The target is a T9SS type A sorting domain-containing protein from Empedobacter, possibly a single domain of it. The binder is a 116-residue nanobody, numbered sequentially along its chain.

Target sequence: MCTFLITLPDSDLGVSEISKVDFEVYPNPTTDIINIKTKGKLSSSTLYNLNGEVVLKSTDSKINVKNLFKGIYVLRTLIDGKESTKKIIKN

Starting nanobody: EVQLVESGGGLVQAGGSLRLSCAASGSTFGDYDMGWYRQAPGKQRVVVASIYDGGGTHYSNSVKGRFTISRDNAKNTVYLQMNSLKPEDTAVYYCWLLDAQINIYWGQGTQVTVSS

The target site spans strand residues Gly71, Ile72, Val74, Thr85, Lys86, Lys87 and Ile89, and loop residues Leu50, Asn51, Glu53 and Lys70. All structures and binding outcomes here come from computational prediction, and none is measured. The starting nanobody is the first lead, and substitutions always refer to the binder.

## Design 1

Ile102Ala, Ile104Leu and Tyr105Phe, all in CDR3, are together predicted to be harmful. Ile102 rests against target Val74, Thr85 and Lys86, whereas alanine only grazes that region. Leu104 keeps the contact with target Leu50, and position 105 makes no lasting contact either way. Lost packing may explain the result, although binder Leu98 newly reaches target Ile72.

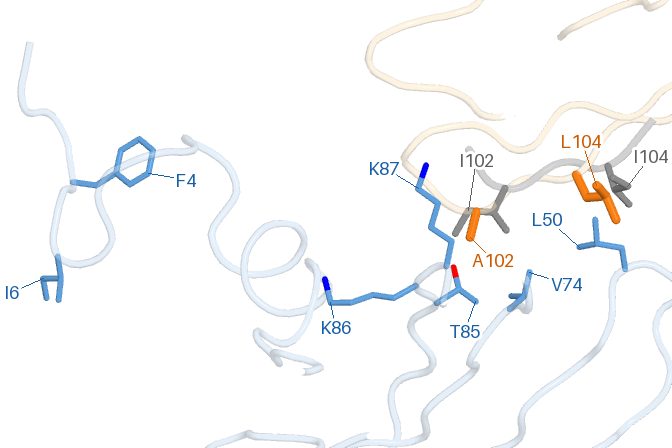
Ile102Ala and Ile104Leu near target Leu50, Val74 and Thr85 to Lys87, with old side chains gray, new ones orange and target residues blue. Only one of the repeated predictions is pictured each time, with dashes for its possible hydrogen bonds; the text counts only contacts that most of the models share.

## Design 2

Tyr52Val, His58Lys and Trp96Met are computed to be strongly unfavorable, and the model cannot place the binder reliably. In the current lead, Tyr52 covers target Ile72 and Ile89, Trp96 covers target Leu50 and Ile72, and His58 hydrogen-bonds to the backbone of target Lys70. Removing large rings probably strips cover from the hydrophobic patch.

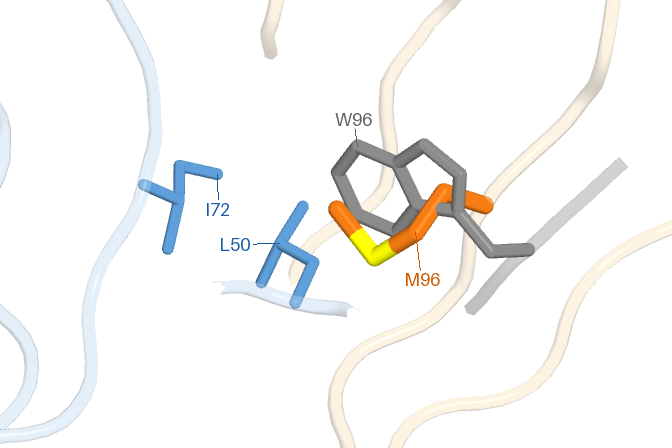
Trp96Met with target Leu50 and Ile72.

## Design 3

The combination of Tyr52Phe, Asn103His and Ile104Leu is predicted to be harmless, with no real gain. Phe52 still lies against target Ile72 and Ile89, suggesting that the hydroxyl is dispensable. Leu104 stays on target Leu50, His103 picks up target Thr7, and His58 trades its hydrogen bond to target Lys70 for one to Asn91. The lead is unchanged.

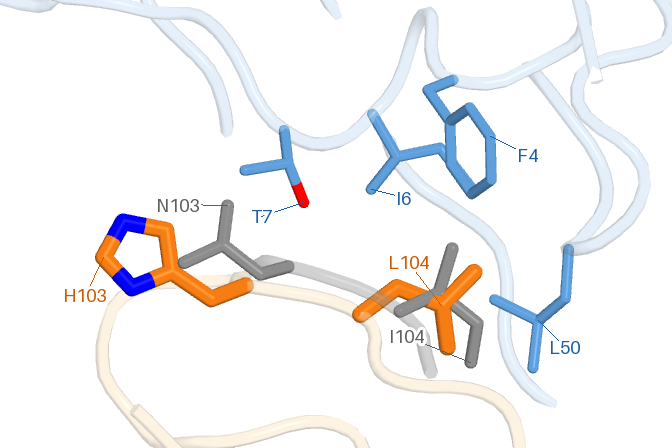
Ile104Leu and Asn103His with target Phe4, Ile6, Thr7 and Leu50.

## Design 4

With Tyr52Arg, Leu98His and Asn103Tyr, the change is predicted to be very harmful, and no dependable binding mode emerges. Arginine brings charge to a position that faces target isoleucines, while histidine replaces the leucine lying along target Lys87. Either could disturb nonpolar packing. Asn103 has no persistent contact to lose.

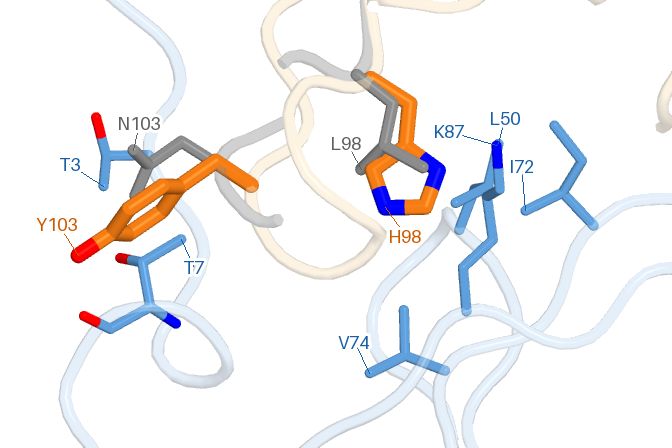
Asn103Tyr and Leu98His, overlaid on the lead's pose, near target Thr7, Ile72, Val74 and Lys87.

## Design 5

Asp33Gln, Ile102Leu and Tyr105Glu prove highly unfavorable in the computation, leaving the pose uncertain. The lead's Asp33, in CDR1, touches target Ile72 and forms a salt bridge with target Lys87. Neutral glutamine cannot supply that charge pair, a plausible cost, though the two CDR3 substitutions may contribute.

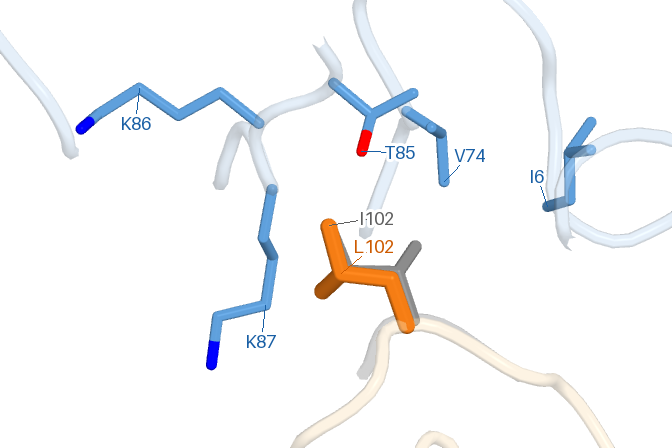
Ile102Leu, overlaid on the lead's pose, near target Val74 and Thr85 to Lys87.

## Design 6

Asp33Gly, Tyr52Gln and Ile102Lys are predicted to do severe harm, and the binder finds no clear placement. Glycine removes the salt-bridging group, and glutamine removes the ring over target Ile72 and Ile89. Lys102 would also bring positive charge close to target Lys86 and Lys87.

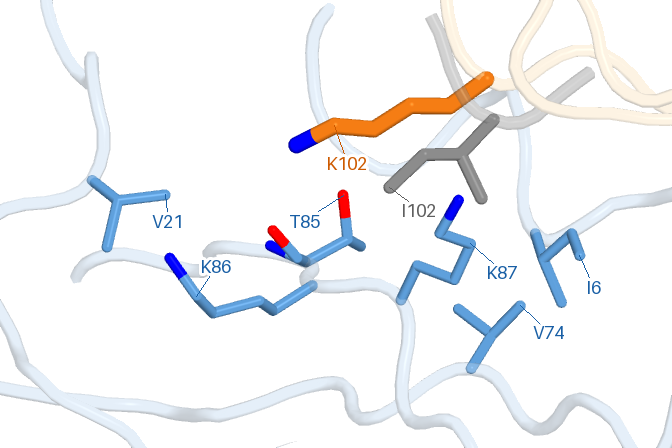
Ile102Lys, overlaid on the lead's pose, near target Val74, Thr85, Lys86 and Lys87.

## Design 7

For Asp33Gly, Tyr52Phe and His58Tyr, the computed effect is strongly unfavorable, with no trustworthy pose. Phe52 is tolerated in design 3, so suspicion falls on the missing salt bridge to target Lys87 or the larger ring beside target Lys70.

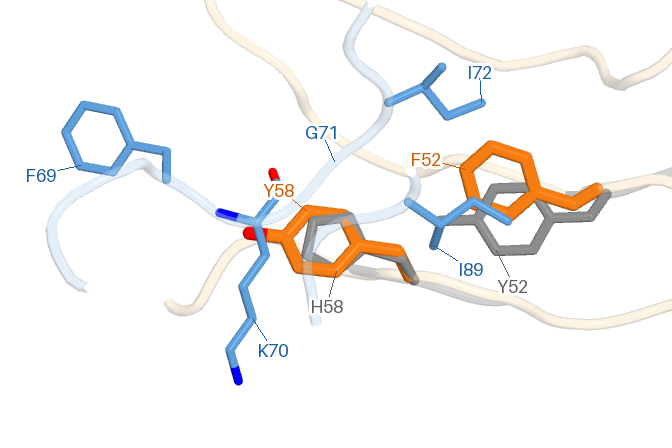
His58Tyr and Tyr52Phe, overlaid on the lead's pose, near target Lys70, Gly71, Ile72 and Ile89.

## Design 8

His58Thr, Leu98Gln and Tyr105Ile are predicted to be very harmful, and the complex is poorly defined. Threonine may be too short to reach the backbone of target Lys70, and glutamine makes the contact along target Lys87 more polar. Keeping Asp33, Tyr52 and Trp96 is apparently not enough.

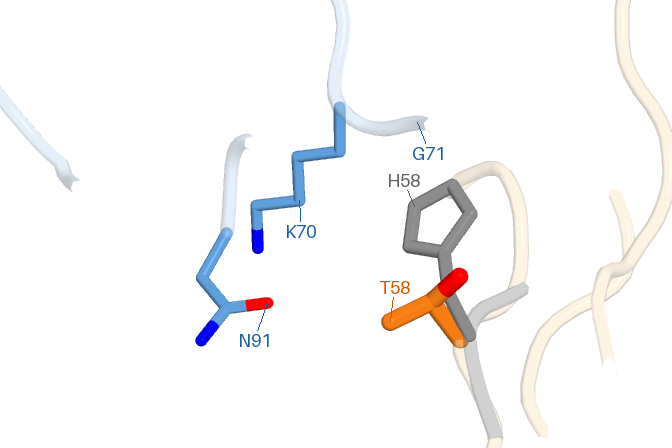
His58Thr, overlaid on the lead's pose, with target Lys70, Gly71 and Asn91.

## Design 9

The set Asp33Gln, Tyr52Gly and Trp96Asn is computed to be unfavorable by a wide margin, without a settled pose. All three original residues touch target Ile72. The replacements probably leave it exposed, and they also give up the charge pairing with target Lys87.

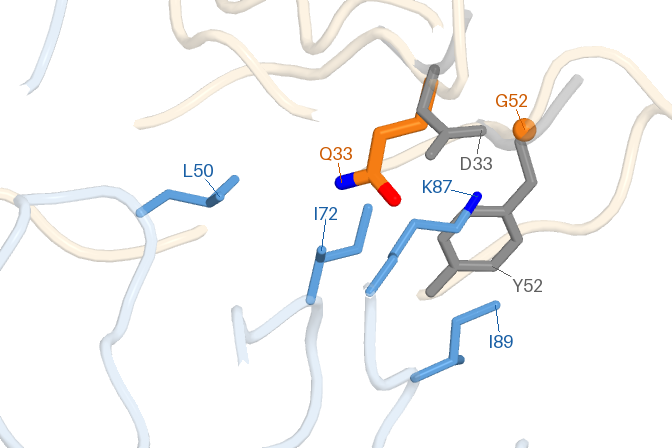
Asp33Gln and Tyr52Gly, overlaid on the lead's pose, with target Leu50, Ile72, Lys87 and Ile89.

## Design 10

Asp33Tyr, Tyr52Arg and Trp96Tyr give a change predicted to be severely harmful, with the binder's position in doubt. Position 96 stays aromatic, but the acid facing target Lys87 disappears and a positive charge arrives over target Ile72 and Ile89. This likely mismatches both the charged and nonpolar parts of the site.

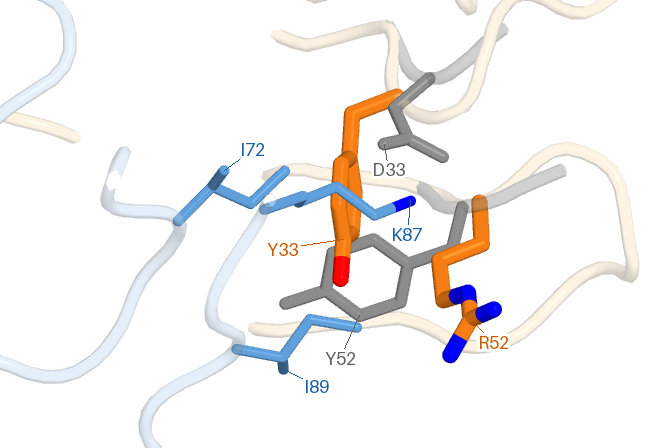
Asp33Tyr and Tyr52Arg, overlaid on the lead's pose, with target Ile72, Lys87 and Ile89.

## Design 11

Ile102His, Ile104Val and Tyr105Ser are computed to be unfavorable, less drastically, though the pose is again unreliable. Histidine puts a polar ring where isoleucine meets target Val74, and valine offers less reach toward target Leu50. Both could loosen CDR3 packing.

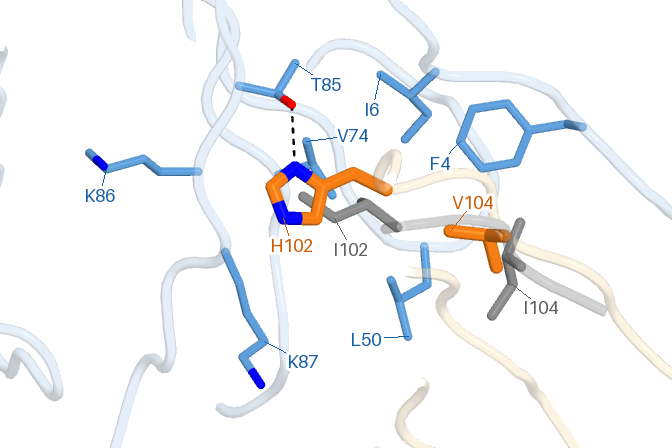
Ile102His and Ile104Val near target Leu50, Val74 and Thr85 to Lys87.

## Design 12

Together, Asp33Phe, His58Tyr and Leu98Asp are predicted to be highly harmful, yielding no credible pose. The lead's Asp33 and Leu98 both meet target Lys87, one through charge and the other through packing. Moving the acid to position 98 does not rescue this combination, which also alters the contact with target Lys70.

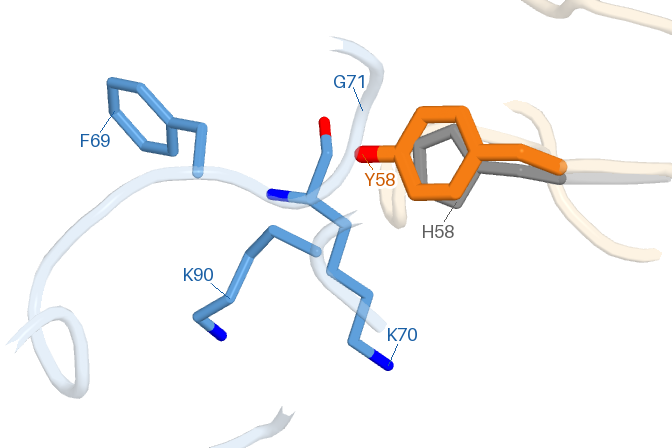
His58Tyr, overlaid on the lead's pose, with target Phe69, Lys70, Gly71 and Lys90.

## Design 13

Ser50Asp, His58Asn and Asn103Arg are predicted to be helpful. Asn58 stays against target Lys70 but hydrogen-bonds to the backbone of target Lys90 instead. Positions 50 and 103, previously without lasting contacts, now brush the target, Asp50 at Gly71 and Ile72 and Arg103 at Leu5 and Ile6. An extra acid may suit this lysine-rich face, but no substitution can be credited alone. This design becomes the current lead.

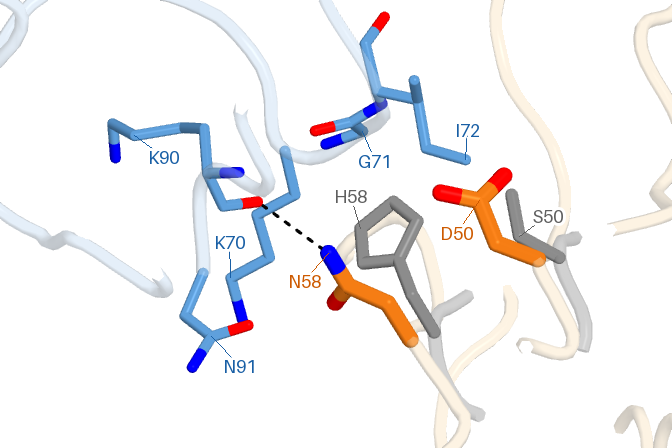
His58Asn and Ser50Asp with target Lys70, Gly71, Ile72, Lys90 and Asn91.

## Design 14

Ile102Ala, Ile104Leu and Tyr105Phe, the substitutions of design 1, are computed to be favorable on the current lead. Ala102 again makes only light contact, Leu104 holds target Leu50, and Phe105 has no stable partner. This time the pose shifts: binder Leu98 reaches target Val74, and Asp99 gains a backbone hydrogen bond to target Lys87. The smaller residue may let CDR3 settle differently in this background. All three are carried forward.

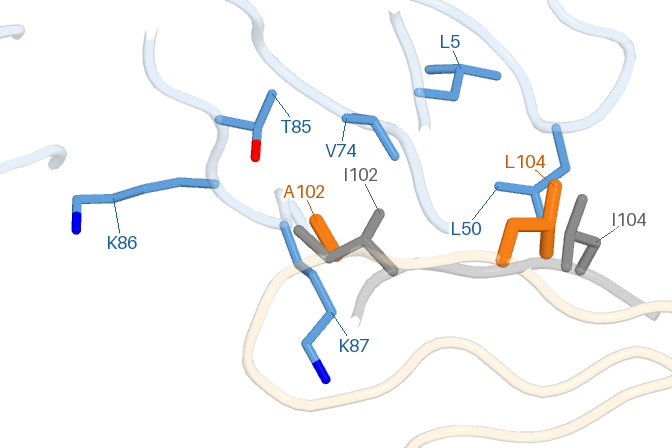
Ile102Ala and Ile104Leu near target Leu5, Leu50, Val74 and Thr85 to Lys87.

## Design 15

Asn58Leu, Ala100Ser and Ala102Leu are predicted to be harmful. Leu58 contacts target Lys70 and Gly71 but loses the hydrogen bond that the current lead's Asn58 now makes to the Lys70 backbone. Ser100 loses a faint contact with target Lys87, while Leu102 presses on target Thr85 and Lys86. The pose moves, and although binder Asn61 bonds to target Lys70, the Leu98 and Asp99 contacts gained in design 14 vanish. Bulk at 102 may be displacing the loop.

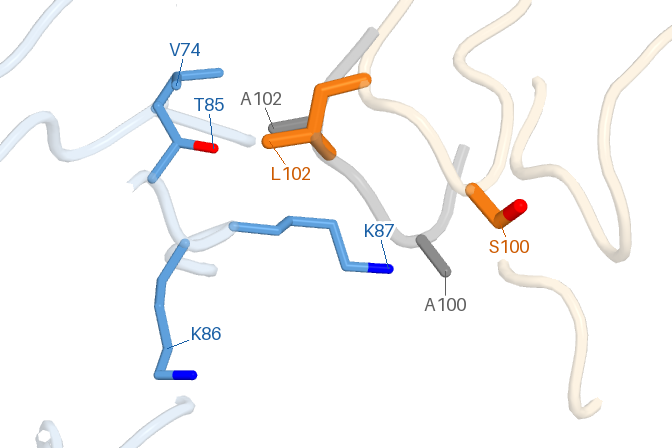
Ala102Leu and Ala100Ser with target Val74, Thr85, Lys86 and Lys87.

## Design 16

The computed effect of Gly54Ser, Gly56Asp and Gln101Glu is favorable. Where Gln101 only skims target Thr85, Glu101 makes a backbone hydrogen bond to it. Binder Leu98 adds target Leu50, and Ala102 adds target Lys86. Positions 54 and 56 stay off the interface, so contacts reveal no role for them. Added negative charge may complement the target's lysines. This design takes over as the current lead.

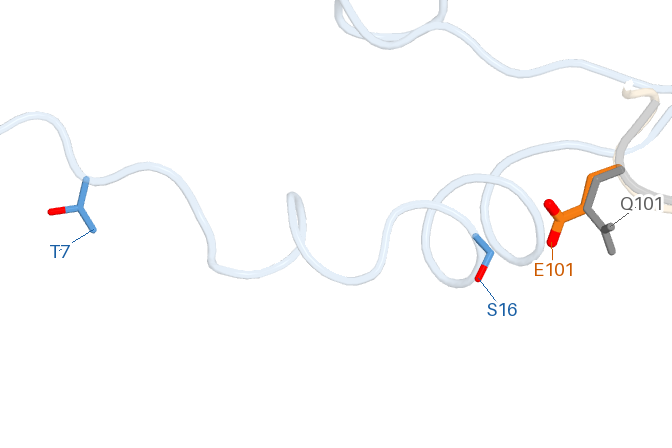
Gln101Glu with target Thr7 and Ser16.

## Design 17

Asp33Glu, Asn58Gln and Asp99Ser are predicted to be strongly harmful. Glu33 retains the salt bridge to target Lys87, but Gln58 loses the hydrogen bond to the target Lys70 backbone, and Ser99 loses the backbone bond to Lys87. The Leu98 and Ala102 contacts gained in design 16 also disappear. The longer side chains at 33 and 58 may upset the spacing, even with their chemistry preserved.

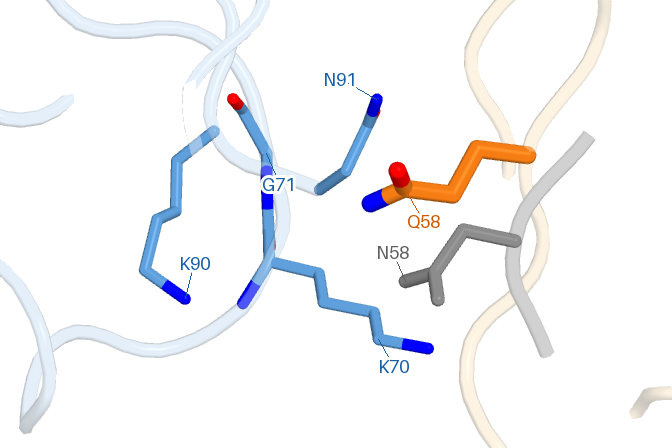
Asn58Gln with target Lys70, Gly71, Lys90 and Asn91.

## What the predictions favor

Design 16 is the best overall, combining its substitutions with those of designs 13 and 14. It is predicted to be far better than the start, with a confidently modelled interface.

Final sequence: EVQLVESGGGLVQAGGSLRLSCAASGSTFGDYDMGWYRQAPGKQRVVVADIYDSGDTNYSNSVKGRFTISRDNAKNTVYLQMNSLKPEDTAVYYCWLLDAEARLFWGQGTQVTVSS

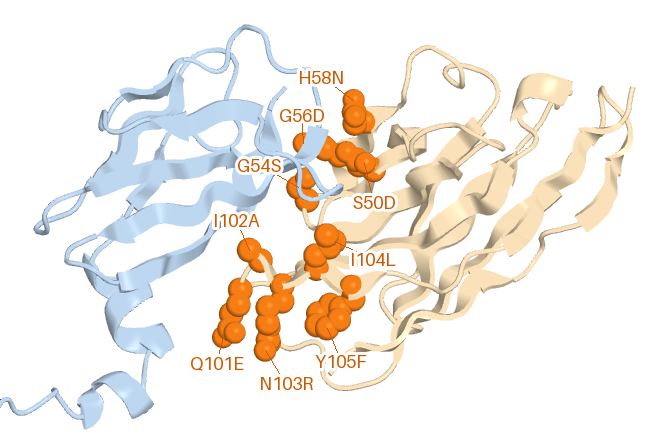
The final complex, with the target pale blue, the binder pale orange and side chains that differ from the start as orange spheres.

The predictions favor hydrophobic cover over target Leu50, Ile72, Val74 and Ile89. The binder supplies it with an aromatic ring at 52, Trp96, and leucines at 98 and 104, supported by framework Tyr37 and Trp106. Framework Arg45 and Gln44 hydrogen-bond to target Asn51 and Glu53, although these framework positions are never varied.

Around that patch, the favored partners are short and polar: Asp33 for the salt bridge to target Lys87, and Asn58 for the backbone of target Lys70. In the later pose, a small residue at 102 accompanies backbone hydrogen bonds from binder Asp99 and Glu101 to target Lys87 and Thr85.

The predictions disfavor designs that replace Asp33 or Trp96, remove the ring at 52, make 98 polar, or put a longer or nonpolar side chain in place of Asn58. These preferences are inferred from grouped substitutions, and they depend on context, since the same CDR3 set is computed to be unfavorable on one lead and favorable on the next.